# Single replacements in an antibody Fv against an ABM domain-containing protein

The target is an ABM domain-containing protein: MPQSTVAIHTTRVLARAGCSGQVEACLSPLIEPTLQMQGCLHFALQQSRNEPLLWHVVGYWQDQASMLAYFESPLMQVYSVLMHSHVVDRLDFQSDCDAAVSGLQKRAG

The starting Fv, with heavy (H:) and light (L:) chains each numbered sequentially, is: VH: EVQLVQSGPELKKPGASVKVSCKASGYSFTNLFMNWVRQAPGQGLEWMGWIIADEGSTTYADDFKGRFVFSLDTSVSTAYLQISSLKAEDTAVYYCERFGDDGNWGQGTLVTVSS VL: DIQVTQSPSSLSASVGDRVTITCITSTDVKKNLNWYQQKPGKVPKLLISGASKLQPGVPSRFSGSGSGTDFTLTISSLQPEDVATYYCLQYRNGIFTFGQGTKVEIK

Folding the sequences together gives this model.
Amino acid sequence: MPQSTVAIHTTRVLARAGCSGQVEACLSPLIEPTLQMQGCLHFALQQSRNEPLLWHVVGYWQDQASMLAYFESPLMQVYSVLMHSHVVDRLDFQSDCDAAVSGLQKRAG
Amino acid sequence: EVQLVQSGPELKKPGASVKVSCKASGYSFTNLFMNWVRQAPGQGLEWMGWIIADEGSTTYADDFKGRFVFSLDTSVSTAYLQISSLKAEDTAVYYCERFGDDGNWGQGTLVTVSS
Amino acid sequence: DIQVTQSPSSLSASVGDRVTITCITSTDVKKNLNWYQQKPGKVPKLLISGASKLQPGVPSRFSGSGSGTDFTLTISSLQPEDVATYYCLQYRNGIFTFGQGTKVEIK
């Protein structure tokens, strides 16, 4: 059987004009609870230097199973809250395992 | 096959600097989570910190904040540990370790600091 | 800052004996705990990840158990090639702490 490796995801959150602070305020509380999850090695919120409205949520996980547990956790409800707050233009889930995020990419294309 | 090959042993005087390299081969550098671990002669393993490829983000254990600097050169798939202002108590074997179930350890680099 | 205490610090046992090594963490680390073997003069080798997941190529006489704060590595029937120092490593929140090690010898 192939051994599992450290799993990585990036969630890109593009704020609407003038809403970058609101996106930050909604996402910042996600950091500490996620760091406490089984297998979370690093989890960070980053603002793109070239695009001030663009935020990245980056996670490093012990293995794919740990990352999948995060995507299935109640913590993911923060993204539904963001979308219903009308402060986001685009929300994209990306990982080094495409199957892990395919169900999460539910926004109308 | 994944391999981590470290640079050879170093003999230094107190106050000098040293740079240990750890070259990775046989896998993508994009999901690298690299620990650095110290083992002083006759002693146990001591975690120093880690570095990841994401903008070279690092974390250092408290005892290793200051004189110890991790870096990456992704163009040659190599991680580095630099130790400045060397002290006799820095004498140890230094390991790089790719963390994860499919990870492995470098062979270790002995750094000896003596007058 | 999570402290990790291994016991015993050393032990001597006969071939065929059951050997148990424990790690106690100062706070709940869930199952974020690995076990490593370092044979004399060799680099460490991962035996068990996530408290209980046996790595490929590791003999089945090795097993790991526990979660939270109390963890055990068991060698069901000690063999001569198992002479080594064993370390646990906790990694909750991406902050890593090794236990001080347990040296296992044959009588």

All structures and binding outcomes here are computed predictions, not measurements.

## L:Y91R

L:Y91R gives a far worse predicted binder. In the parent, here the starting design, this CDR-L3 tyrosine lies against target Q62 and hydrogen-bonds to it. With arginine, the Fv has no reliably modelled position on the target. A flexible, charged side chain is probably a poor substitute for the ring, and L:Y91 stays.

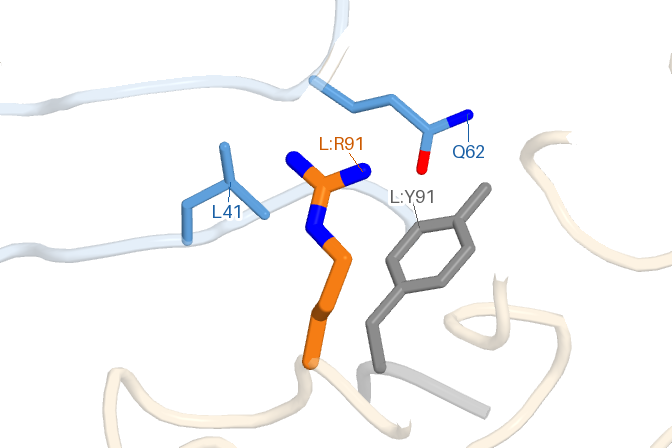
L:Y91R, with the old side chain in gray, the new one in orange, and target L41 and Q62 in blue. Each close-up shows one of several predicted models, with close polar atoms joined by dashes; a bond that most other predictions lack is treated as absent in the text.

## H:N31V

H:N31V moves predicted binding downward. Asparagine and valine both rest against target I8 from CDR-H1, and the variant adds packing between L:N32 and target Q38. Valine would ordinarily suit an isoleucine neighbor, so the contacts do not explain the decline. The parent is retained.

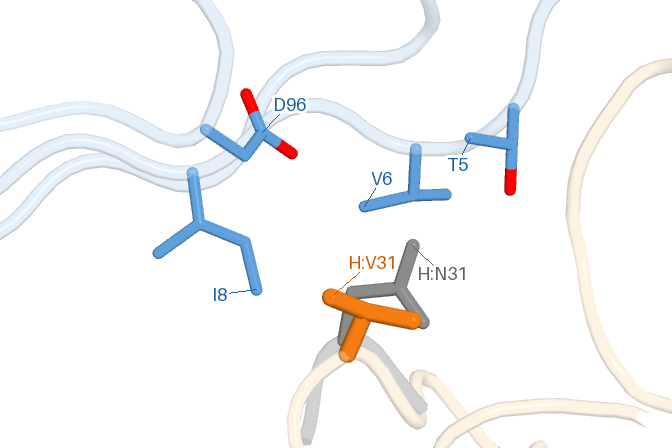
H:N31V with target T5, V6, I8 and D96.

## H:D54A

With H:D54A, the Fv is expected to rank below the parent as a binder. The CDR-H2 aspartate hydrogen-bonds to target Q46 and lies against Y60, both strand residues. Alanine cannot make that bond and only grazes Y60. These losses apparently outweigh new packing of L:Y91 against target L41, and the aspartate is kept.

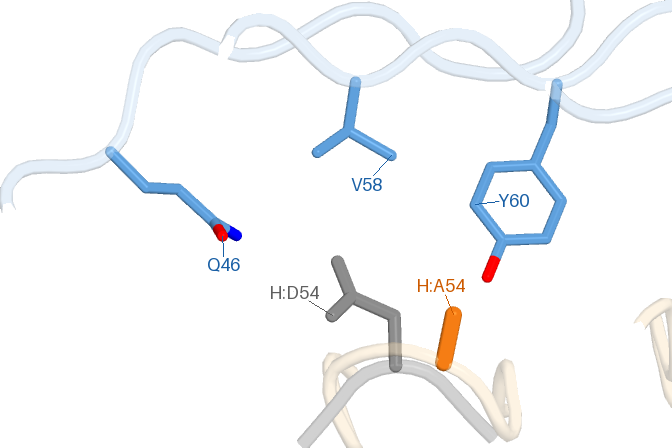
H:D54A with target Q46, V58 and Y60.

## L:K31Q

L:K31Q yields a worse binder in the prediction and is dropped. The backbone hydrogen bond from this CDR-L1 position to target Q38 survives, but H:D102 loses its hydrogen bond to target T5. The cost of removing the lysine may therefore be indirect.

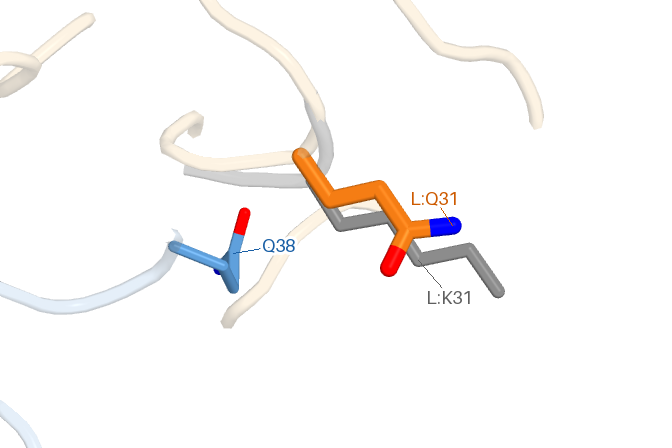
L:K31Q with target Q38.

## L:Y91W

For L:Y91W, the direction of computed binding is steeply downward. Tryptophan spreads across target G39, L41 and Q62 but lacks the tyrosine's hydrogen bond to Q62. Together with the arginine variant, this suggests that the site suits tyrosine's particular size and polarity, and that aromaticity alone is insufficient. The parent stands.

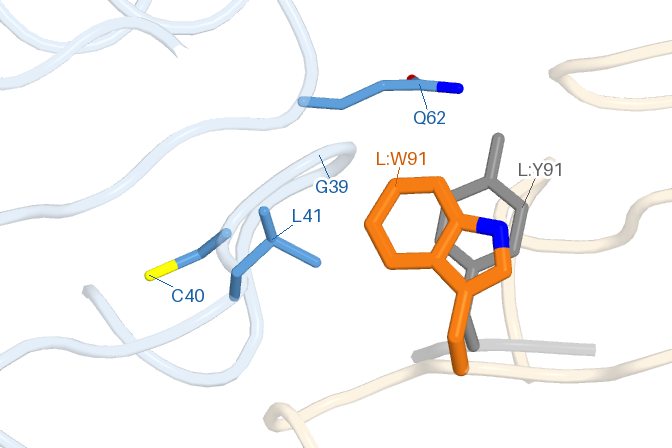
L:Y91W with target G39, C40, L41 and Q62.

## L:G94N

With L:G94N, the Fv is predicted to fall far below the parent. The CDR-L3 glycine only brushes target C40 and L41, and the variant gives no dependable complex. The loop may need glycine's backbone freedom, or there may be no room for a side chain. Glycine remains.

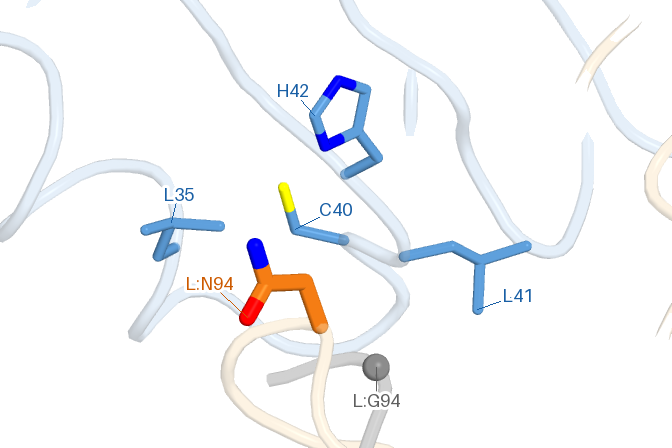
L:G94N with target L35, C40, L41 and H42.

## H:F99E

H:F99E makes a much poorer predicted binder and is discarded. The CDR-H3 phenylalanine sits against target L41, whereas the glutamate variant cannot be placed with confidence. A carboxylate beside leucine would plausibly sacrifice hydrophobic contact and shed water without gaining a polar partner.

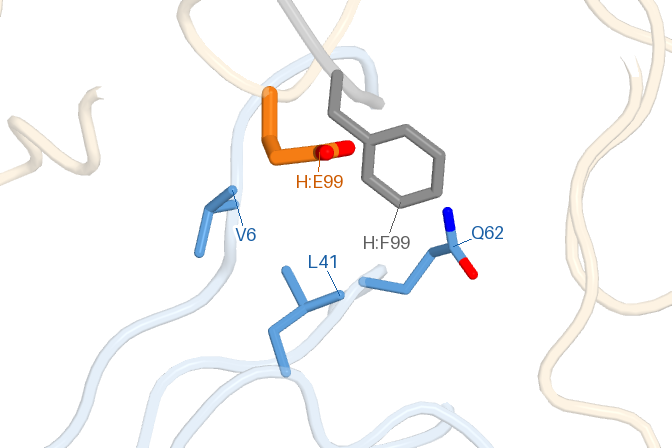
H:F99E with target V6, L41 and Q62.

## H:D102Y

H:D102Y moves predicted binding upward. The CDR-H3 aspartate lies along target Q3, S4 and T5, with a main-chain hydrogen bond to S4 and a further bond to T5. Tyrosine exchanges these for packing against target P2, a pairing of aromatic ring and proline that is often favorable.

The surroundings also shift. H:Y27 now meets target Q3, H:R98 packs against target T5, and H:D101 replaces L:Y91 as a hydrogen-bond partner of target Q62. The gain may owe as much to this rearrangement as to the ring itself. This variant becomes the parent.

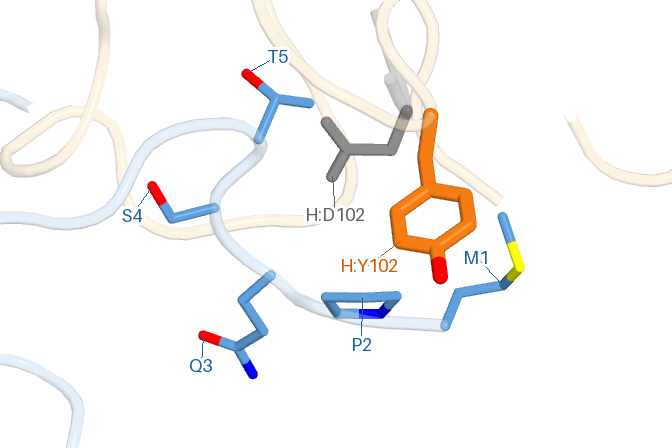
H:D102Y with target M1, P2, Q3, S4 and T5.

## L:F96W

With L:F96W, the Fv is expected to bind far less well than the parent. The CDR-L3 phenylalanine makes only marginal contact with target L41, yet the larger ring leaves the binding mode unresolved. This position typically lies near the junction of the heavy and light domains, where extra bulk could disturb the loops. Phenylalanine is kept.

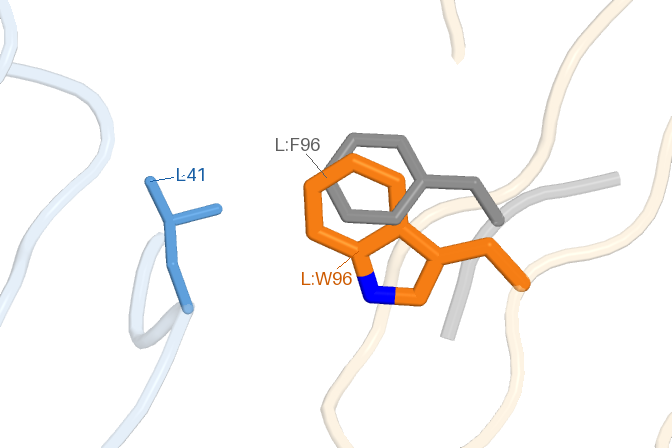
L:F96W with target L41.

## L:N32K

L:N32K produces a far weaker binder in the prediction and is set aside. The CDR-L1 asparagine hydrogen-bonds to target Q38 and the backbone of G39; with lysine, no trustworthy arrangement emerges. Lysine is probably too long for these bonds, and it adds positive charge beside L:K30 and L:K31.

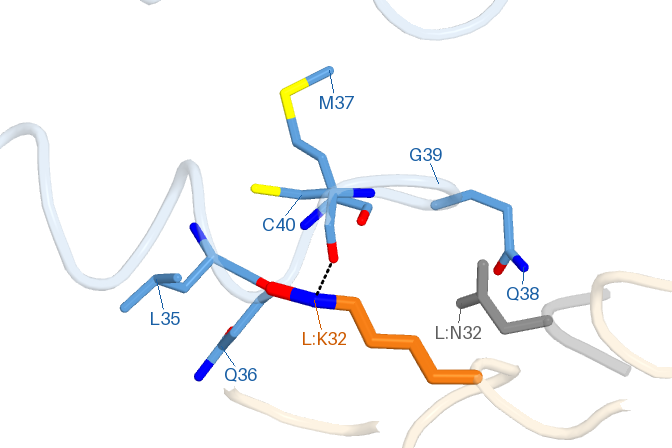
L:N32K with target L35, Q36, M37, Q38, G39 and C40.

## H:D101H

H:D101H sends modelled binding sharply downward. In the parent, this CDR-H3 aspartate shares a main-chain hydrogen bond with target T5 and bonds to Q62, although it sits near the like-charged target D63. Histidine removes that repulsion and keeps the T5 bond but loses the one to Q62. H:Y102 also shifts from target P2 to Q3, which H:Y27 no longer contacts. The aspartate seems to support more than its charge costs, and it stays.

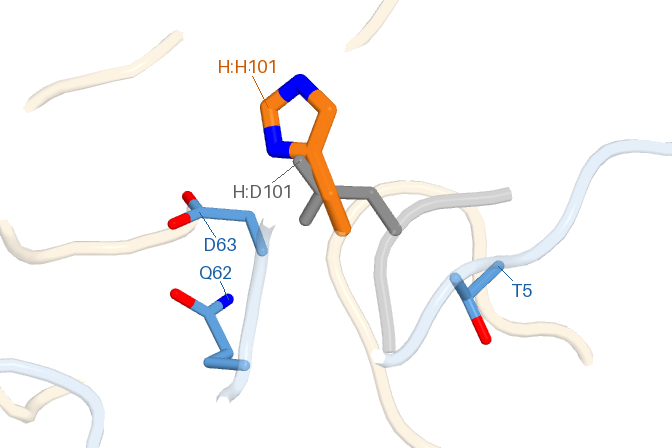
H:D101H with target T5, Q62 and D63.

## H:F33L

With H:F33L, the Fv ranks far beneath the parent in predicted binding. The CDR-H1 phenylalanine spans target V6, L41 and Y60, while leucine reaches only L41. This hydrophobic patch appears to need the breadth of the ring, which is retained.

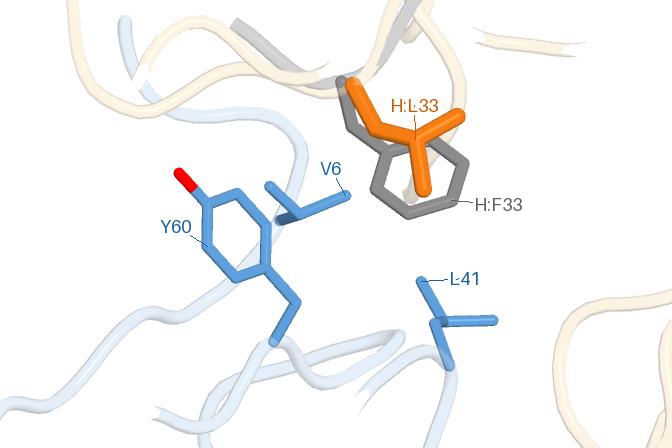
H:F33L with target V6, L41 and Y60.

## H:E55L

H:E55L gives a much worse computed binder and is not carried forward. The CDR-H2 glutamate only skims target Q46, yet the leucine variant has no well-defined placement. So light a contact does not explain the size of the loss, though a hydrophobic side chain may be unsuited to this polar edge.

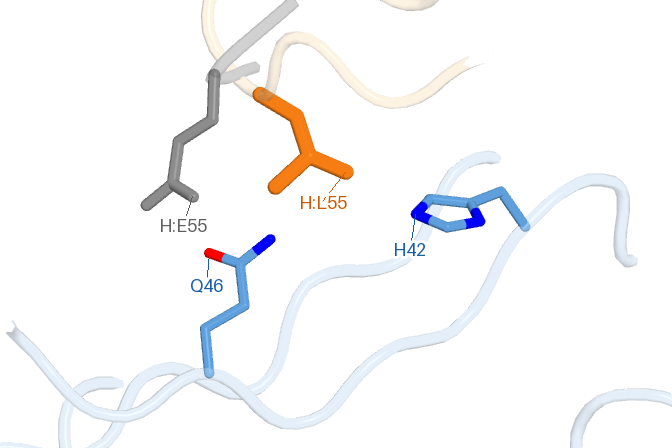
H:E55L, with the variant overlaid on the parent's pose, beside target H42 and Q46.

## L:N32D

For L:N32D, the direction of predicted binding is upward. Aspartate preserves the hydrogen bond to the target G39 backbone and packs against Q38 instead of bonding to it. L:K31 likewise trades its backbone bond to Q38 for packing, and L:R92 gains packing against target Q36.

Unlike lysine, aspartate keeps asparagine's shape. It forms no salt bridge with the target, but its charge may strengthen the G39 bond or offset the neighboring light-chain lysines. This variant becomes the parent.

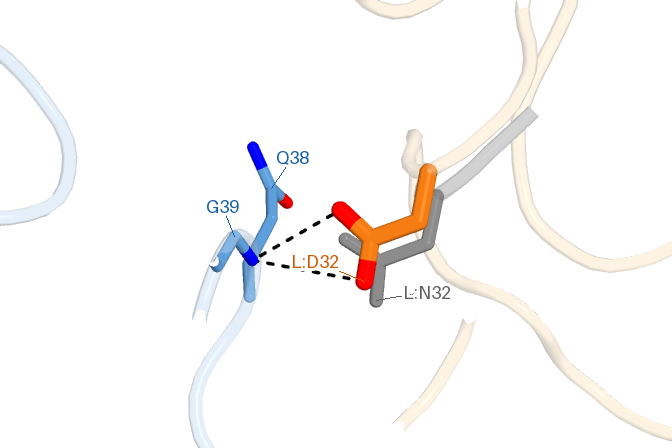
L:N32D with target Q38 and G39.

## H:E55N

With H:E55N, the Fv is expected to rank alongside the parent as a binder. Asparagine turns the glancing contact with target Q46 into a hydrogen bond, with no evident net benefit. Read with the leucine variant, this suggests that polarity matters more here than negative charge. The parent keeps H:E55.

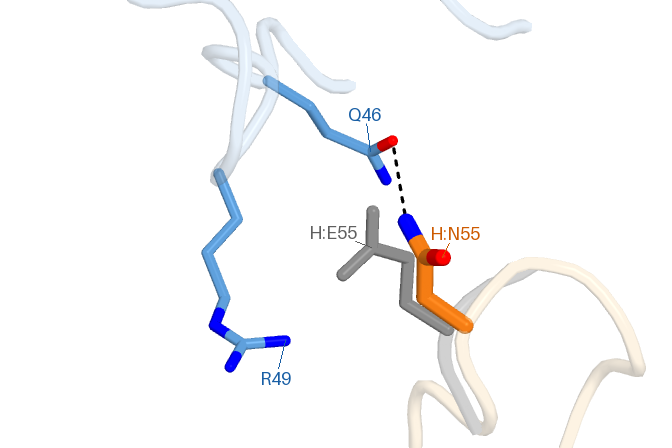
H:E55N with target Q46 and R49.

## The design carrying H:D102Y and L:N32D

The best design overall combines H:D102Y and L:N32D. Its interface is confidently modelled, and it is predicted to bind far better than the starting Fv.

Its sequence is: VH: EVQLVQSGPELKKPGASVKVSCKASGYSFTNLFMNWVRQAPGQGLEWMGWIIADEGSTTYADDFKGRFVFSLDTSVSTAYLQISSLKAEDTAVYYCERFGDYGNWGQGTLVTVSS VL: DIQVTQSPSSLSASVGDRVTITCITSTDVKKDLNWYQQKPGKVPKLLISGASKLQPGVPSRFSGSGSGTDFTLTISSLQPEDVATYYCLQYRNGIFTFGQGTKVEIK

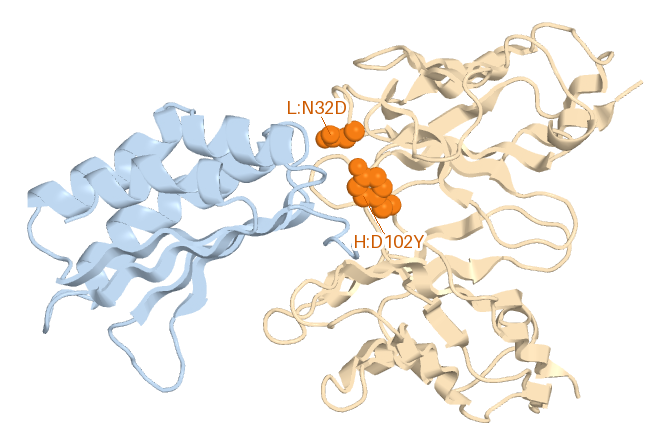
The whole final complex, with the target in pale blue, the binder in pale orange, and the side chains changed by H:D102Y and L:N32D as orange spheres.

## What the target wants from a binder

The predictions favor aromatic coverage of the strand surface around target L41 and Y60. H:F33, H:F99 and L:Y91 converge on L41, and every replacement tried at these positions is heavily penalized. H:W50 and H:I52 cover target H42, although their importance is untested.

Around this center, the predictions favor short, acidic hydrogen-bond acceptors: H:D54 for target Q46, H:D101 for target Q62, and L:D32 for the target G39 backbone. In the final model, L:R92 also bonds to target Q36 and M37, and L:K53 forms a salt bridge with target D63; neither position is varied. Near the target's N-terminus, tyrosine is preferred to aspartate at H:102, possibly indirectly, since its P2 contact is not evident in the final complex. At H:55, glutamate and asparagine serve about equally.

The predictions disfavor added bulk at L:Y91, L:G94 and L:F96, a smaller side chain at H:F33 or H:D54, charge in place of the rings facing target L41, lysine at L:32, and leucine at H:55. They also favor keeping H:N31 and L:K31 over the replacements tried. Light contact is no sign that a position is free to change: L:G94, L:F96 and H:E55 scarcely meet the target, yet a single replacement at each causes a large loss of predicted binding.